Fitting a nanobody to a PaaX-like repressor domain

How does a binder hold a surface where oily rings sit beside charged groups? Covering a ring shelters it from water, but covering a charge is costly unless a polar partner takes the water's place. That problem arises on a largely helical patch of our target, the central Cas2-like domain of a PaaX-like transcriptional repressor protein from Candidatus Doudnabacteria. Every structure and outcome here reflects a model's prediction of the interface, and none comes from an experiment.

The target sequence is: MPKAAKWDGRWWAVLADIPVKDRVWADQFRVKVKTLGFYPLQRTVWFYPFDPRDEIDFVAEFYHVYRFVTVIRVDKLNENDRQTLQKYFRDQKII

The starting binder, a nanobody, is: DVQLQASGGGSVQAGGSLRLSCVASQNVLSSNFAGWYRQVPGSQRERVALIFDDATSYAGSVEGRFTISRDNAKNSIYLQMNNLKPEDSAVYYCRAYRGRIYWGQGTQVTVSS

In silico complex, binder last:
């Protein structure tokens, strides 16, 4: 996973709405995303403090779910979510 | 700079075999995301075979016929292509990741019926 020398205070979100017929691949994708250190803010939404697009593109291709996965940059979150994410990634020593 | 050199392409009759090689100028192919893609003129580049650690993933159209492998000592990945079909004709590209994506220049595979 990418690490920058300084976090810019912005977040990246991975959105994946994978059809039920692809559940086995979806479960494998979710396990891998969690193993890579993403925080699962919602069932279909994962967060990371650095640009994950290259890694997520590969993982999504690897598990045959590329067409259902979108990566967006998030400039601001509500205070509760921001504090939750910051605590998690500080505890992991990523930021 | 990391450079990837793909080789091993050529012309072959349907049912034949080819082995592609991709050698990196730096150690970017060991224990990381790597793979093979192919492109027919006028189409988007498509995934063929990916390797991550010891796990592999294949496009459905090549599963059972193609095998990706890695040799960390030689800083290389390979694609063994068996039972080739005319629809396998394309330029084949290797890809590696080390903090960013690197692409090889490609090697042409032509399969005649």
């Amino acid at each position: 996973m990418p690490k920058a020398a300084k976090w810019d205070g912005r977040w990246w979100a991975v959105l994946a709405d994978i059809p039920v017929k692809d559940r086995v691949w979806a479960d494998q994708f979710r396990v891998k995303v969690k193993t890579l250190g993403f925080y699962p803010l919602q069932r279909t939404v994962w967060f990371y403090p650095f640009d994950p697009r290259d890694e997520i593109d590969f993982v999504a291709e690897f598990y045959h779910v590329y067409r259902f996965v979108t990566v967006i940059r998030v400039d601001k979150l509500n205070e509760n979510d921001r504090q939750t994410l910051q605590k998690y990634f500080r505890d992991q020593k990523i930021i | 700079d990391v450079q990837l050199q793909a080789s091993g392409g050529g012309s072959v009759q349907a049912g034949g075999s080819l082995r592609l090689s991709c050698v990196a100028s730096q150690n970017v192919l060991s224990s990381n995301f790597a793979g093979w893609y192919r492109q027919v003129p006028g189409s988007q580049r498509e995934r063929v075979a990916l390797i991550f650690d010891d796990a592999t993933s294949y496009a459905g159209s090549v599963e059972g016929r193609f095998t990706i492998s890695r040799d960390n000592a030689k800083n290389s990945i390979y694609l063994q292509m068996n039972n080739l079909k005319p629809e396998d004709s394309a330029v084949y590209y290797c890809r590696a990741y080390r903090g960013r994506i690197y692409w090889g220049q490609g090697t042409q595979v032509t399969v005649s019926s």

Residues are numbered sequentially along each chain, not by an antibody scheme. At the start, the binder's F33 in CDR1 and L50, F52 and A55 in CDR2 gather around the target's F58 and F62. Binder residues Y37, R47 and R95 meet target E61, while Y97 and I101 in CDR3 lie against target D54. This design is our first running best.

Is Y to K at position 97 good or bad for binding? Bad, the prediction says. The binder's tyrosine packs against target D54 and E55 and hydrogen bonds to E55. Lysine might seem a natural partner for those acids, yet the model cannot place this variant with confidence. Perhaps a flexible, charged chain is a poor replacement for the ring's packing surface.

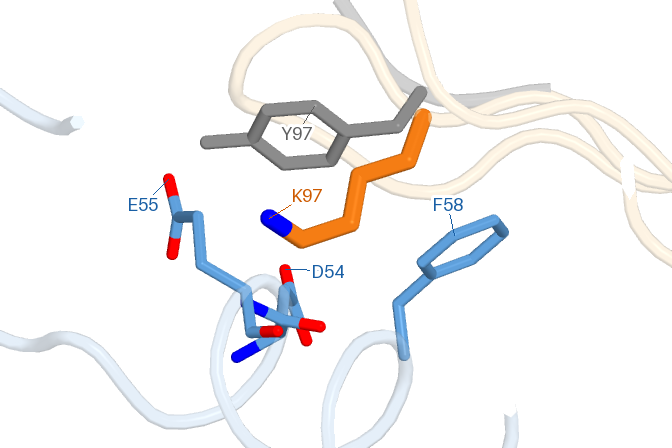
Y to K at position 97, overlaid on the earlier pose near target D54, E55 and F58, with the old side chain gray, the new one orange and target residues blue. Here and below, any dashes link polar atoms that lie close in one sampled model; the text goes by what most predictions agree on, which may be fewer bonds.

Do A to Y at position 55 and Y to A at position 97 together weaken or strengthen the grip? Neither, as the predicted grip is essentially unchanged. The binder adopts a different pose, in which its Y55 reaches target F58 as well as F62, while A97 gives up the hydrogen bond and only grazes target L36 and E55. A gain may be offsetting a loss, but the pair cannot tell us. The starting design remains the running best.

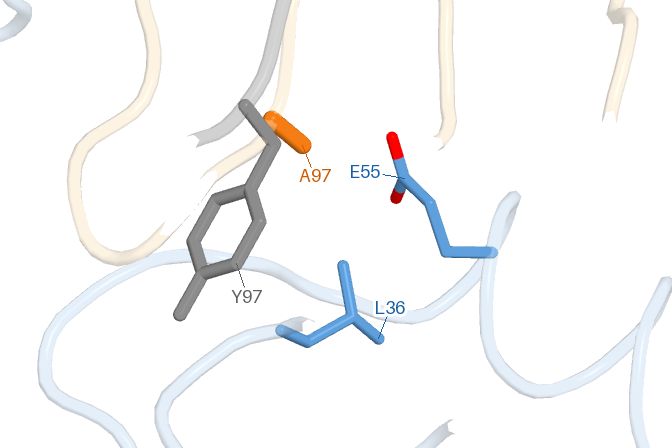
Y to A at position 97 near target L36 and E55, with the old binder overlaid on the new pose.

Is the variant with L to F at position 50 and F to R at position 52 a poorer binder than the running best? Yes, it is predicted to be far poorer. The binder's L50 rests on target F58, E61 and F62, and its F52 on K32 and F58. With both replaced, no reliable pose emerges. Crowding by the new ring or repulsion between arginine and target K32 could be responsible.

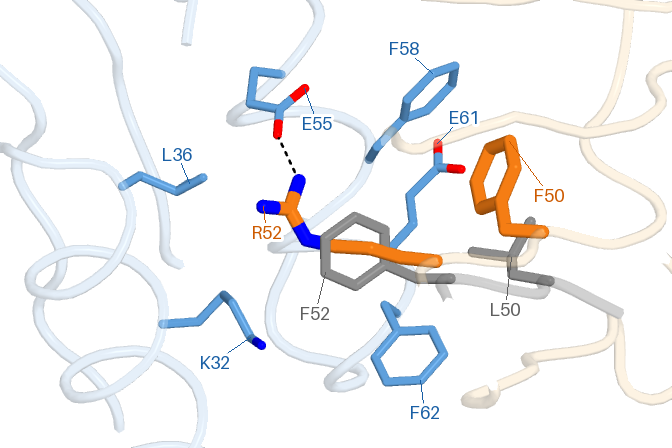
L to F at position 50 and F to R at position 52, with target K32, F58, E61 and F62.

Imagine a binder that differs from the running best only by I to V at position 51. How would its affinity compare? The predicted affinity is roughly unchanged. Both side chains merely brush target F58 and F62, so removing one carbon probably alters little that the target can feel. The running best keeps isoleucine.

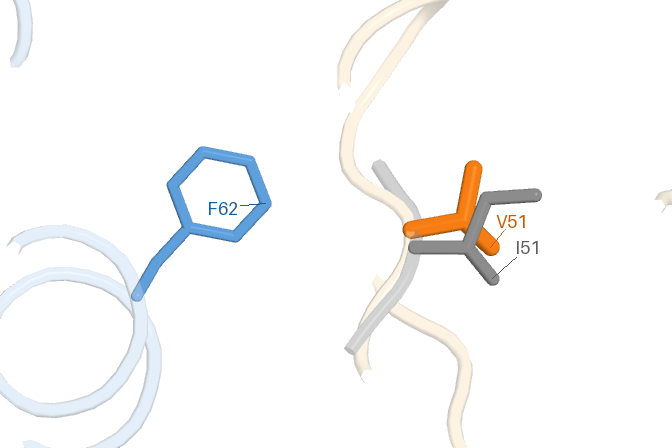
I to V at position 51, beside target F62.

How does Y to L at position 97 alter the way the binder recognises the target? Predicted recognition improves, and this variant becomes the running best. Leucine still packs against target D54 and E55, although it cannot make tyrosine's hydrogen bond. Acidic side chains have carbon stems as well as charged tips, and a compact nonpolar group may suit those stems better than either tyrosine or lysine.

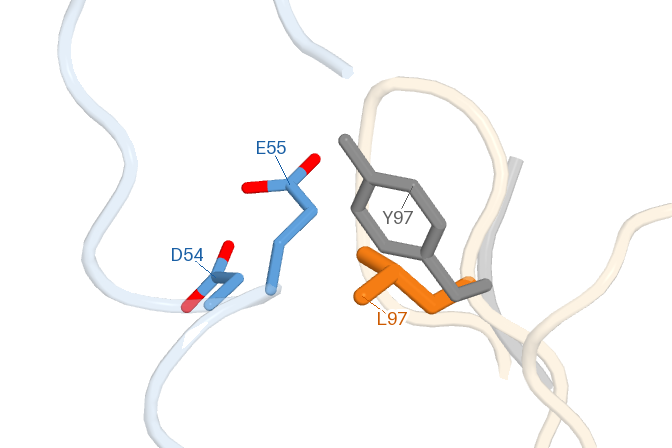
Y to L at position 97, beside target D54 and E55.

Are F to S at position 33 and D to E at position 53 good or bad for binding? The pair is predicted to be bad. The binder's F33 covers target L36, E55 and F58, whereas serine meets only E55, with a hydrogen bond. Binder E53 forms a salt bridge with target K32, which D53 hardly reached. But the pose shifts, breaking the hydrogen bond from binder R47 to target H64 and the salt bridge from binder R95 to target E61. The new polar links apparently do not repay these losses.

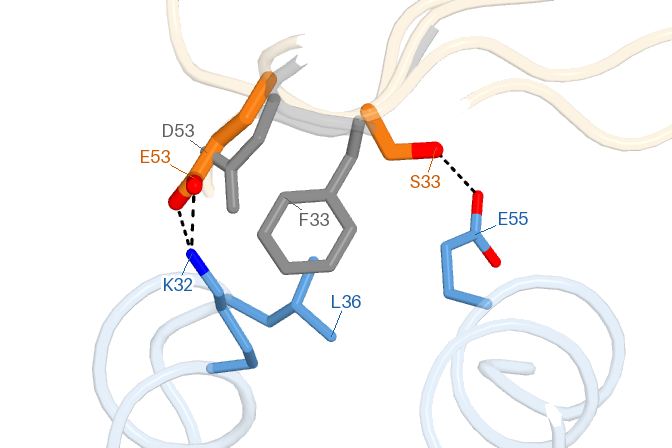
F to S at position 33 and D to E at position 53 near target K32, L36 and E55, with the old binder overlaid on the new pose.

Does S to W at position 57 weaken or strengthen the grip? It weakens the modelled grip. The binder's serine sits against target F62 and hydrogen bonds to that residue's backbone and to H64. Tryptophan loses these links and lies on target F58 in a different pose. This suggests that the spot suits a small polar group and has little room for a large ring.

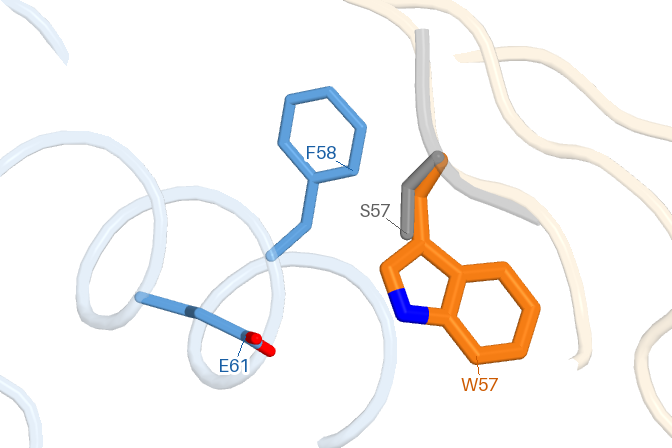
S to W at position 57 near target F58 and E61, with the old binder overlaid on the new pose.

Is the variant with L to M at position 50 a poorer binder than the running best? Yes, far poorer by prediction. Leucine nestles against target F58, E61 and F62, while with methionine the model settles on no trustworthy arrangement. The two are similar in size and both nonpolar, so leucine's branched shape may matter more than oiliness alone.

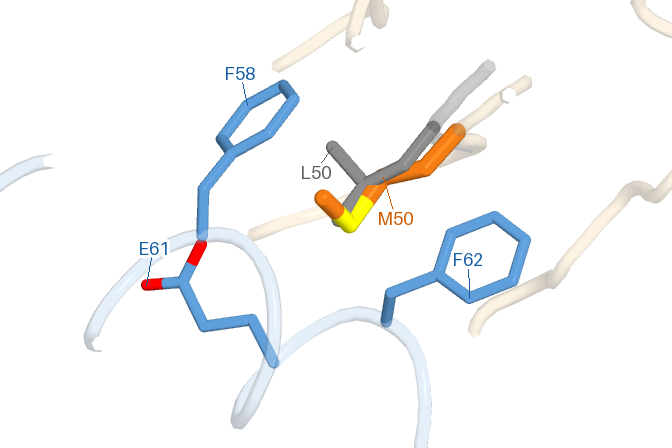
L to M at position 50, with target F58, E61 and F62.

Suppose the only difference is F to L at position 52. How would the affinity compare? The predicted affinity is higher, making this the running best, with leucines at both 52 and 97. In the design it replaces, binder F52 touches target K32, F58 and F62, and leucine touches the same residues. The contacts therefore do not explain the gain, though a smaller side chain may fit more easily between the target's rings.

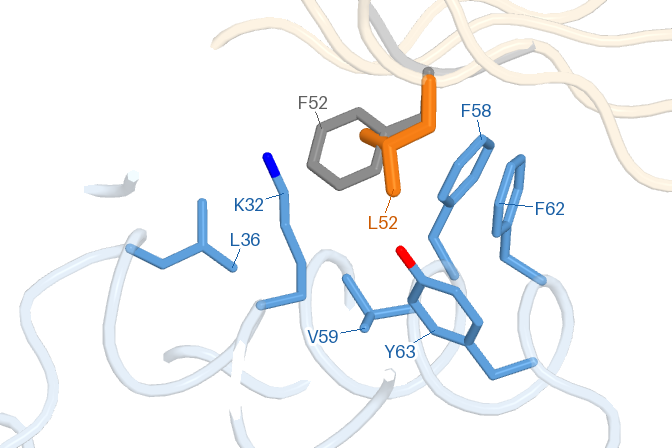
F to L at position 52, among target K32, L36, F58, V59, F62 and Y63.

How does L to E at position 50 alter recognition? It worsens greatly in the prediction, and the binder's placement becomes uncertain. Where leucine covers target F58 and F62, glutamate would put a negative charge against nonpolar rings and next to the target's own E61. Both burial and repulsion are likely costs.

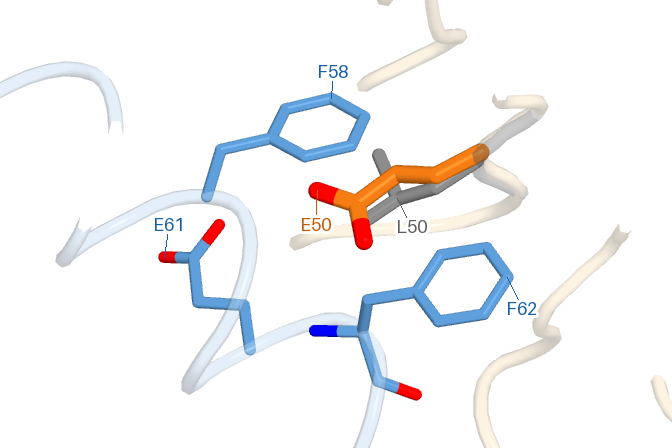
L to E at position 50, overlaid on the earlier pose near target F58, E61 and F62.

Is L to W at position 50 good or bad for binding? It is predicted to be bad. The binder takes a different pose, with tryptophan on target D54 and F58, leaving behind leucine's contacts with E61 and F62. The large ring presumably cannot fit where leucine does, and the alternative arrangement does not make up for it.

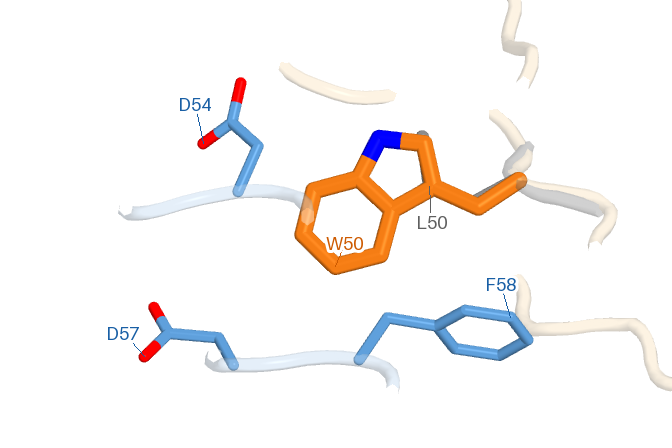
L to W at position 50 near target D54, D57 and F58, with the old binder overlaid on the new pose.

Do I to Y at position 51 and D to E at position 53 weaken or strengthen the grip? Together they weaken the computed grip. Binder Y51 skims target F58 and F62 just as isoleucine does. In the running best, binder D53 now has a salt bridge to target K32, and glutamate preserves it. Binder L52 even gains contact with target Y63, so the contacts leave the decline unexplained.

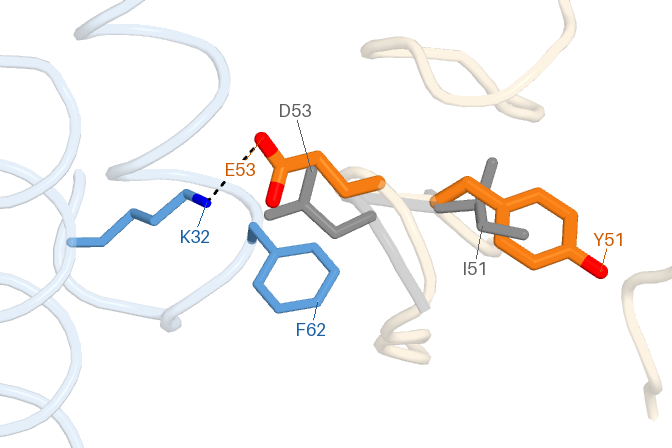
I to Y at position 51 and D to E at position 53, with target K32 and F62.

Is the variant with A to V at position 34 and I to P at position 101 a poorer binder than the running best? No, it is predicted to be better, and both substitutions are carried forward. Valine, like alanine, only grazes target F58, and proline has less contact with target D54 than isoleucine had. Elsewhere, binder L52 gains packing on target V59 and Y63, and binder L97 on F58, while binder Y37 loses its hydrogen bond to target E61. The pair may help indirectly by reseating the loops, but neither substitution can be credited alone.

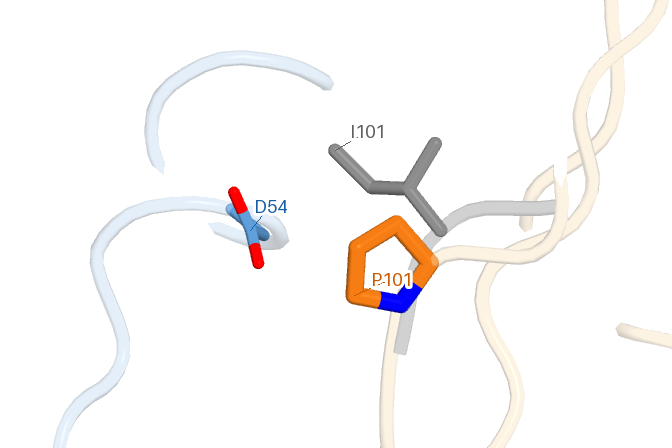
I to P at position 101, beside target D54.

Picture the running best with A to W at position 55 and T to L at position 56. How would its affinity compare? The predicted affinity is far lower. Tryptophan rests on target F62 as alanine does, and leucine stays as marginal to that ring as threonine. The added bulk finds no new partner, and neighbouring binder S57 loses its hydrogen bond to target H64, which hints that this end of CDR2 is disturbed.

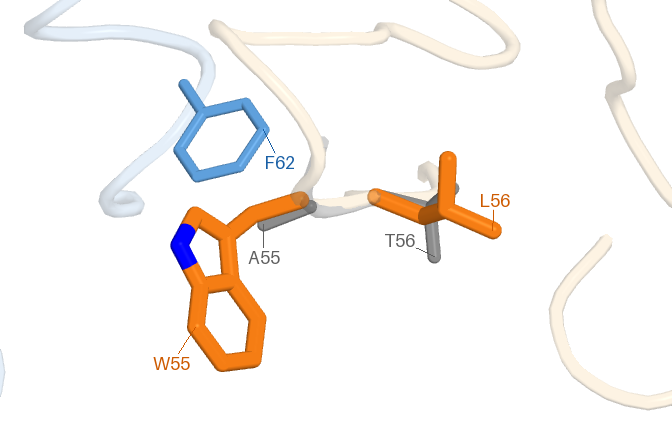
A to W at position 55 and T to L at position 56, beside target F62.

How do L to F at position 52 and P to L at position 101 alter recognition? Predicted recognition becomes much worse. The binder's L52 spans target K32, F58, V59, F62 and Y63, but phenylalanine keeps only K32 and F58 in a changed pose. Binder L101 moves away from target D54 to pack on target A5 and F50, with a backbone hydrogen bond to A5. The result agrees with the earlier preference for leucine at 52, although the size of the drop belongs to the pair.

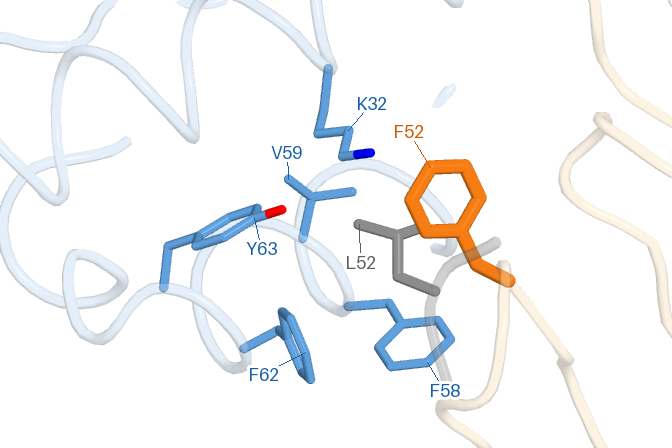
L to F at position 52, with target K32, F58, V59, F62 and Y63.

Are L to I at position 50 and D to Y at position 53 good or bad for binding? Very bad, according to the prediction. Isoleucine keeps target F58 and F62 but loses E61, and tyrosine trades the salt bridge with target K32 for packing on K32 and L36. Binder Y37 regains its hydrogen bond to target E61, and binder R95 picks up target D54 and F58. However, binder L52 leaves target F58 and Y63, and binder S57 lets go of target H64. Gains elsewhere seem unable to replace a well-seated CDR2.

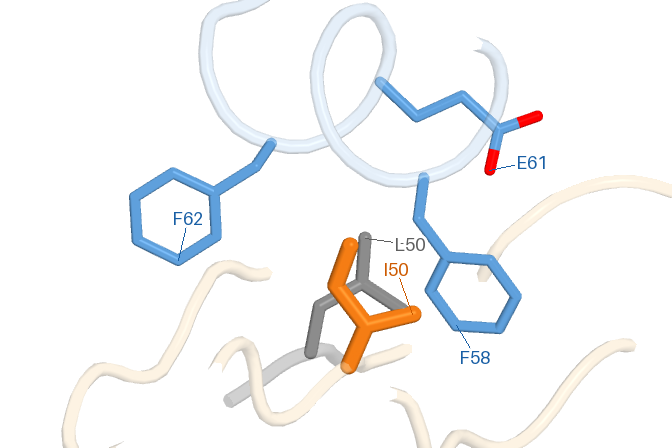
L to I at position 50, with target F58, E61 and F62.

Do V to A at position 34 and L to V at position 52 weaken or strengthen the grip? They are predicted to weaken it greatly. Position 34 remains barely in contact with target F58, while the shorter V52 holds F58 and F62 but no longer reaches K32, V59 or Y63. Binder F33 gains target V59 and binder Y37 bonds to target E61, but binder R47 loses its hydrogen bond to the E61 backbone. Valine may be too short for position 52, though the change at 34 could also contribute.

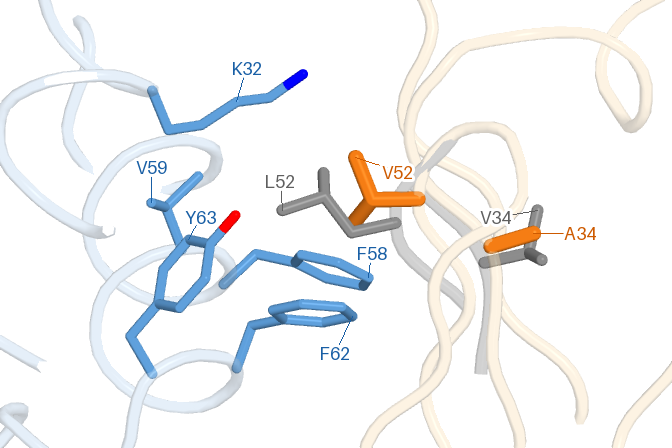
V to A at position 34 and L to V at position 52, with target K32, F58, V59, F62 and Y63.

The best design overall carries A to V at position 34, F to L at position 52, Y to L at position 97 and I to P at position 101. It is predicted to bind far better than the start, and its interface is modelled with confidence.

Its sequence is: DVQLQASGGGSVQAGGSLRLSCVASQNVLSSNFVGWYRQVPGSQRERVALILDDATSYAGSVEGRFTISRDNAKNSIYLQMNNLKPEDSAVYYCRALRGRPYWGQGTQVTVSS

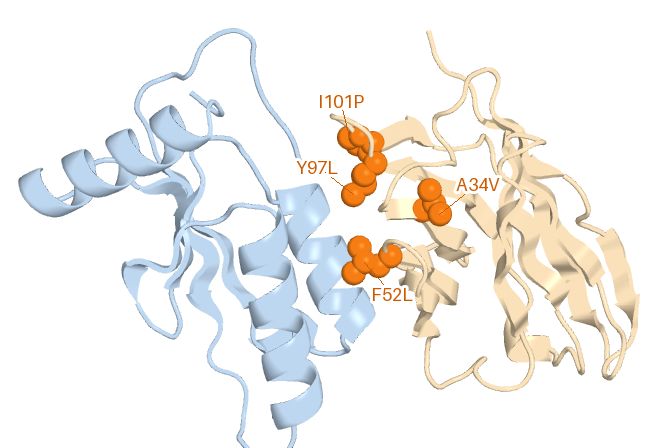
The whole final complex, with the target pale blue, the binder pale orange and the side chains that differ from the start as orange spheres.

So what does this target want from a binder? The predictions favor closely fitted nonpolar side chains around its F58 and F62. That means leucine at binder position 50, where every replacement tried fares worse, alone or paired, and leucine at 52, reaching toward target V59 and Y63. A further leucine at 97 lies on target D54, E55 and F58. The binder's F33 and A55 complete this cover, and V34 with P101 is favored as a pair.

Around that core, the favored design keeps polar partners: binder D53 for target K32, and binder R47 and S57 for target H64 and the backbone of E61 and F62. The predictions argue against a charge at binder position 50 or a lysine at 97, against tryptophan at 50 or 57, and against assuming that one nonpolar side chain can stand in for another of similar size.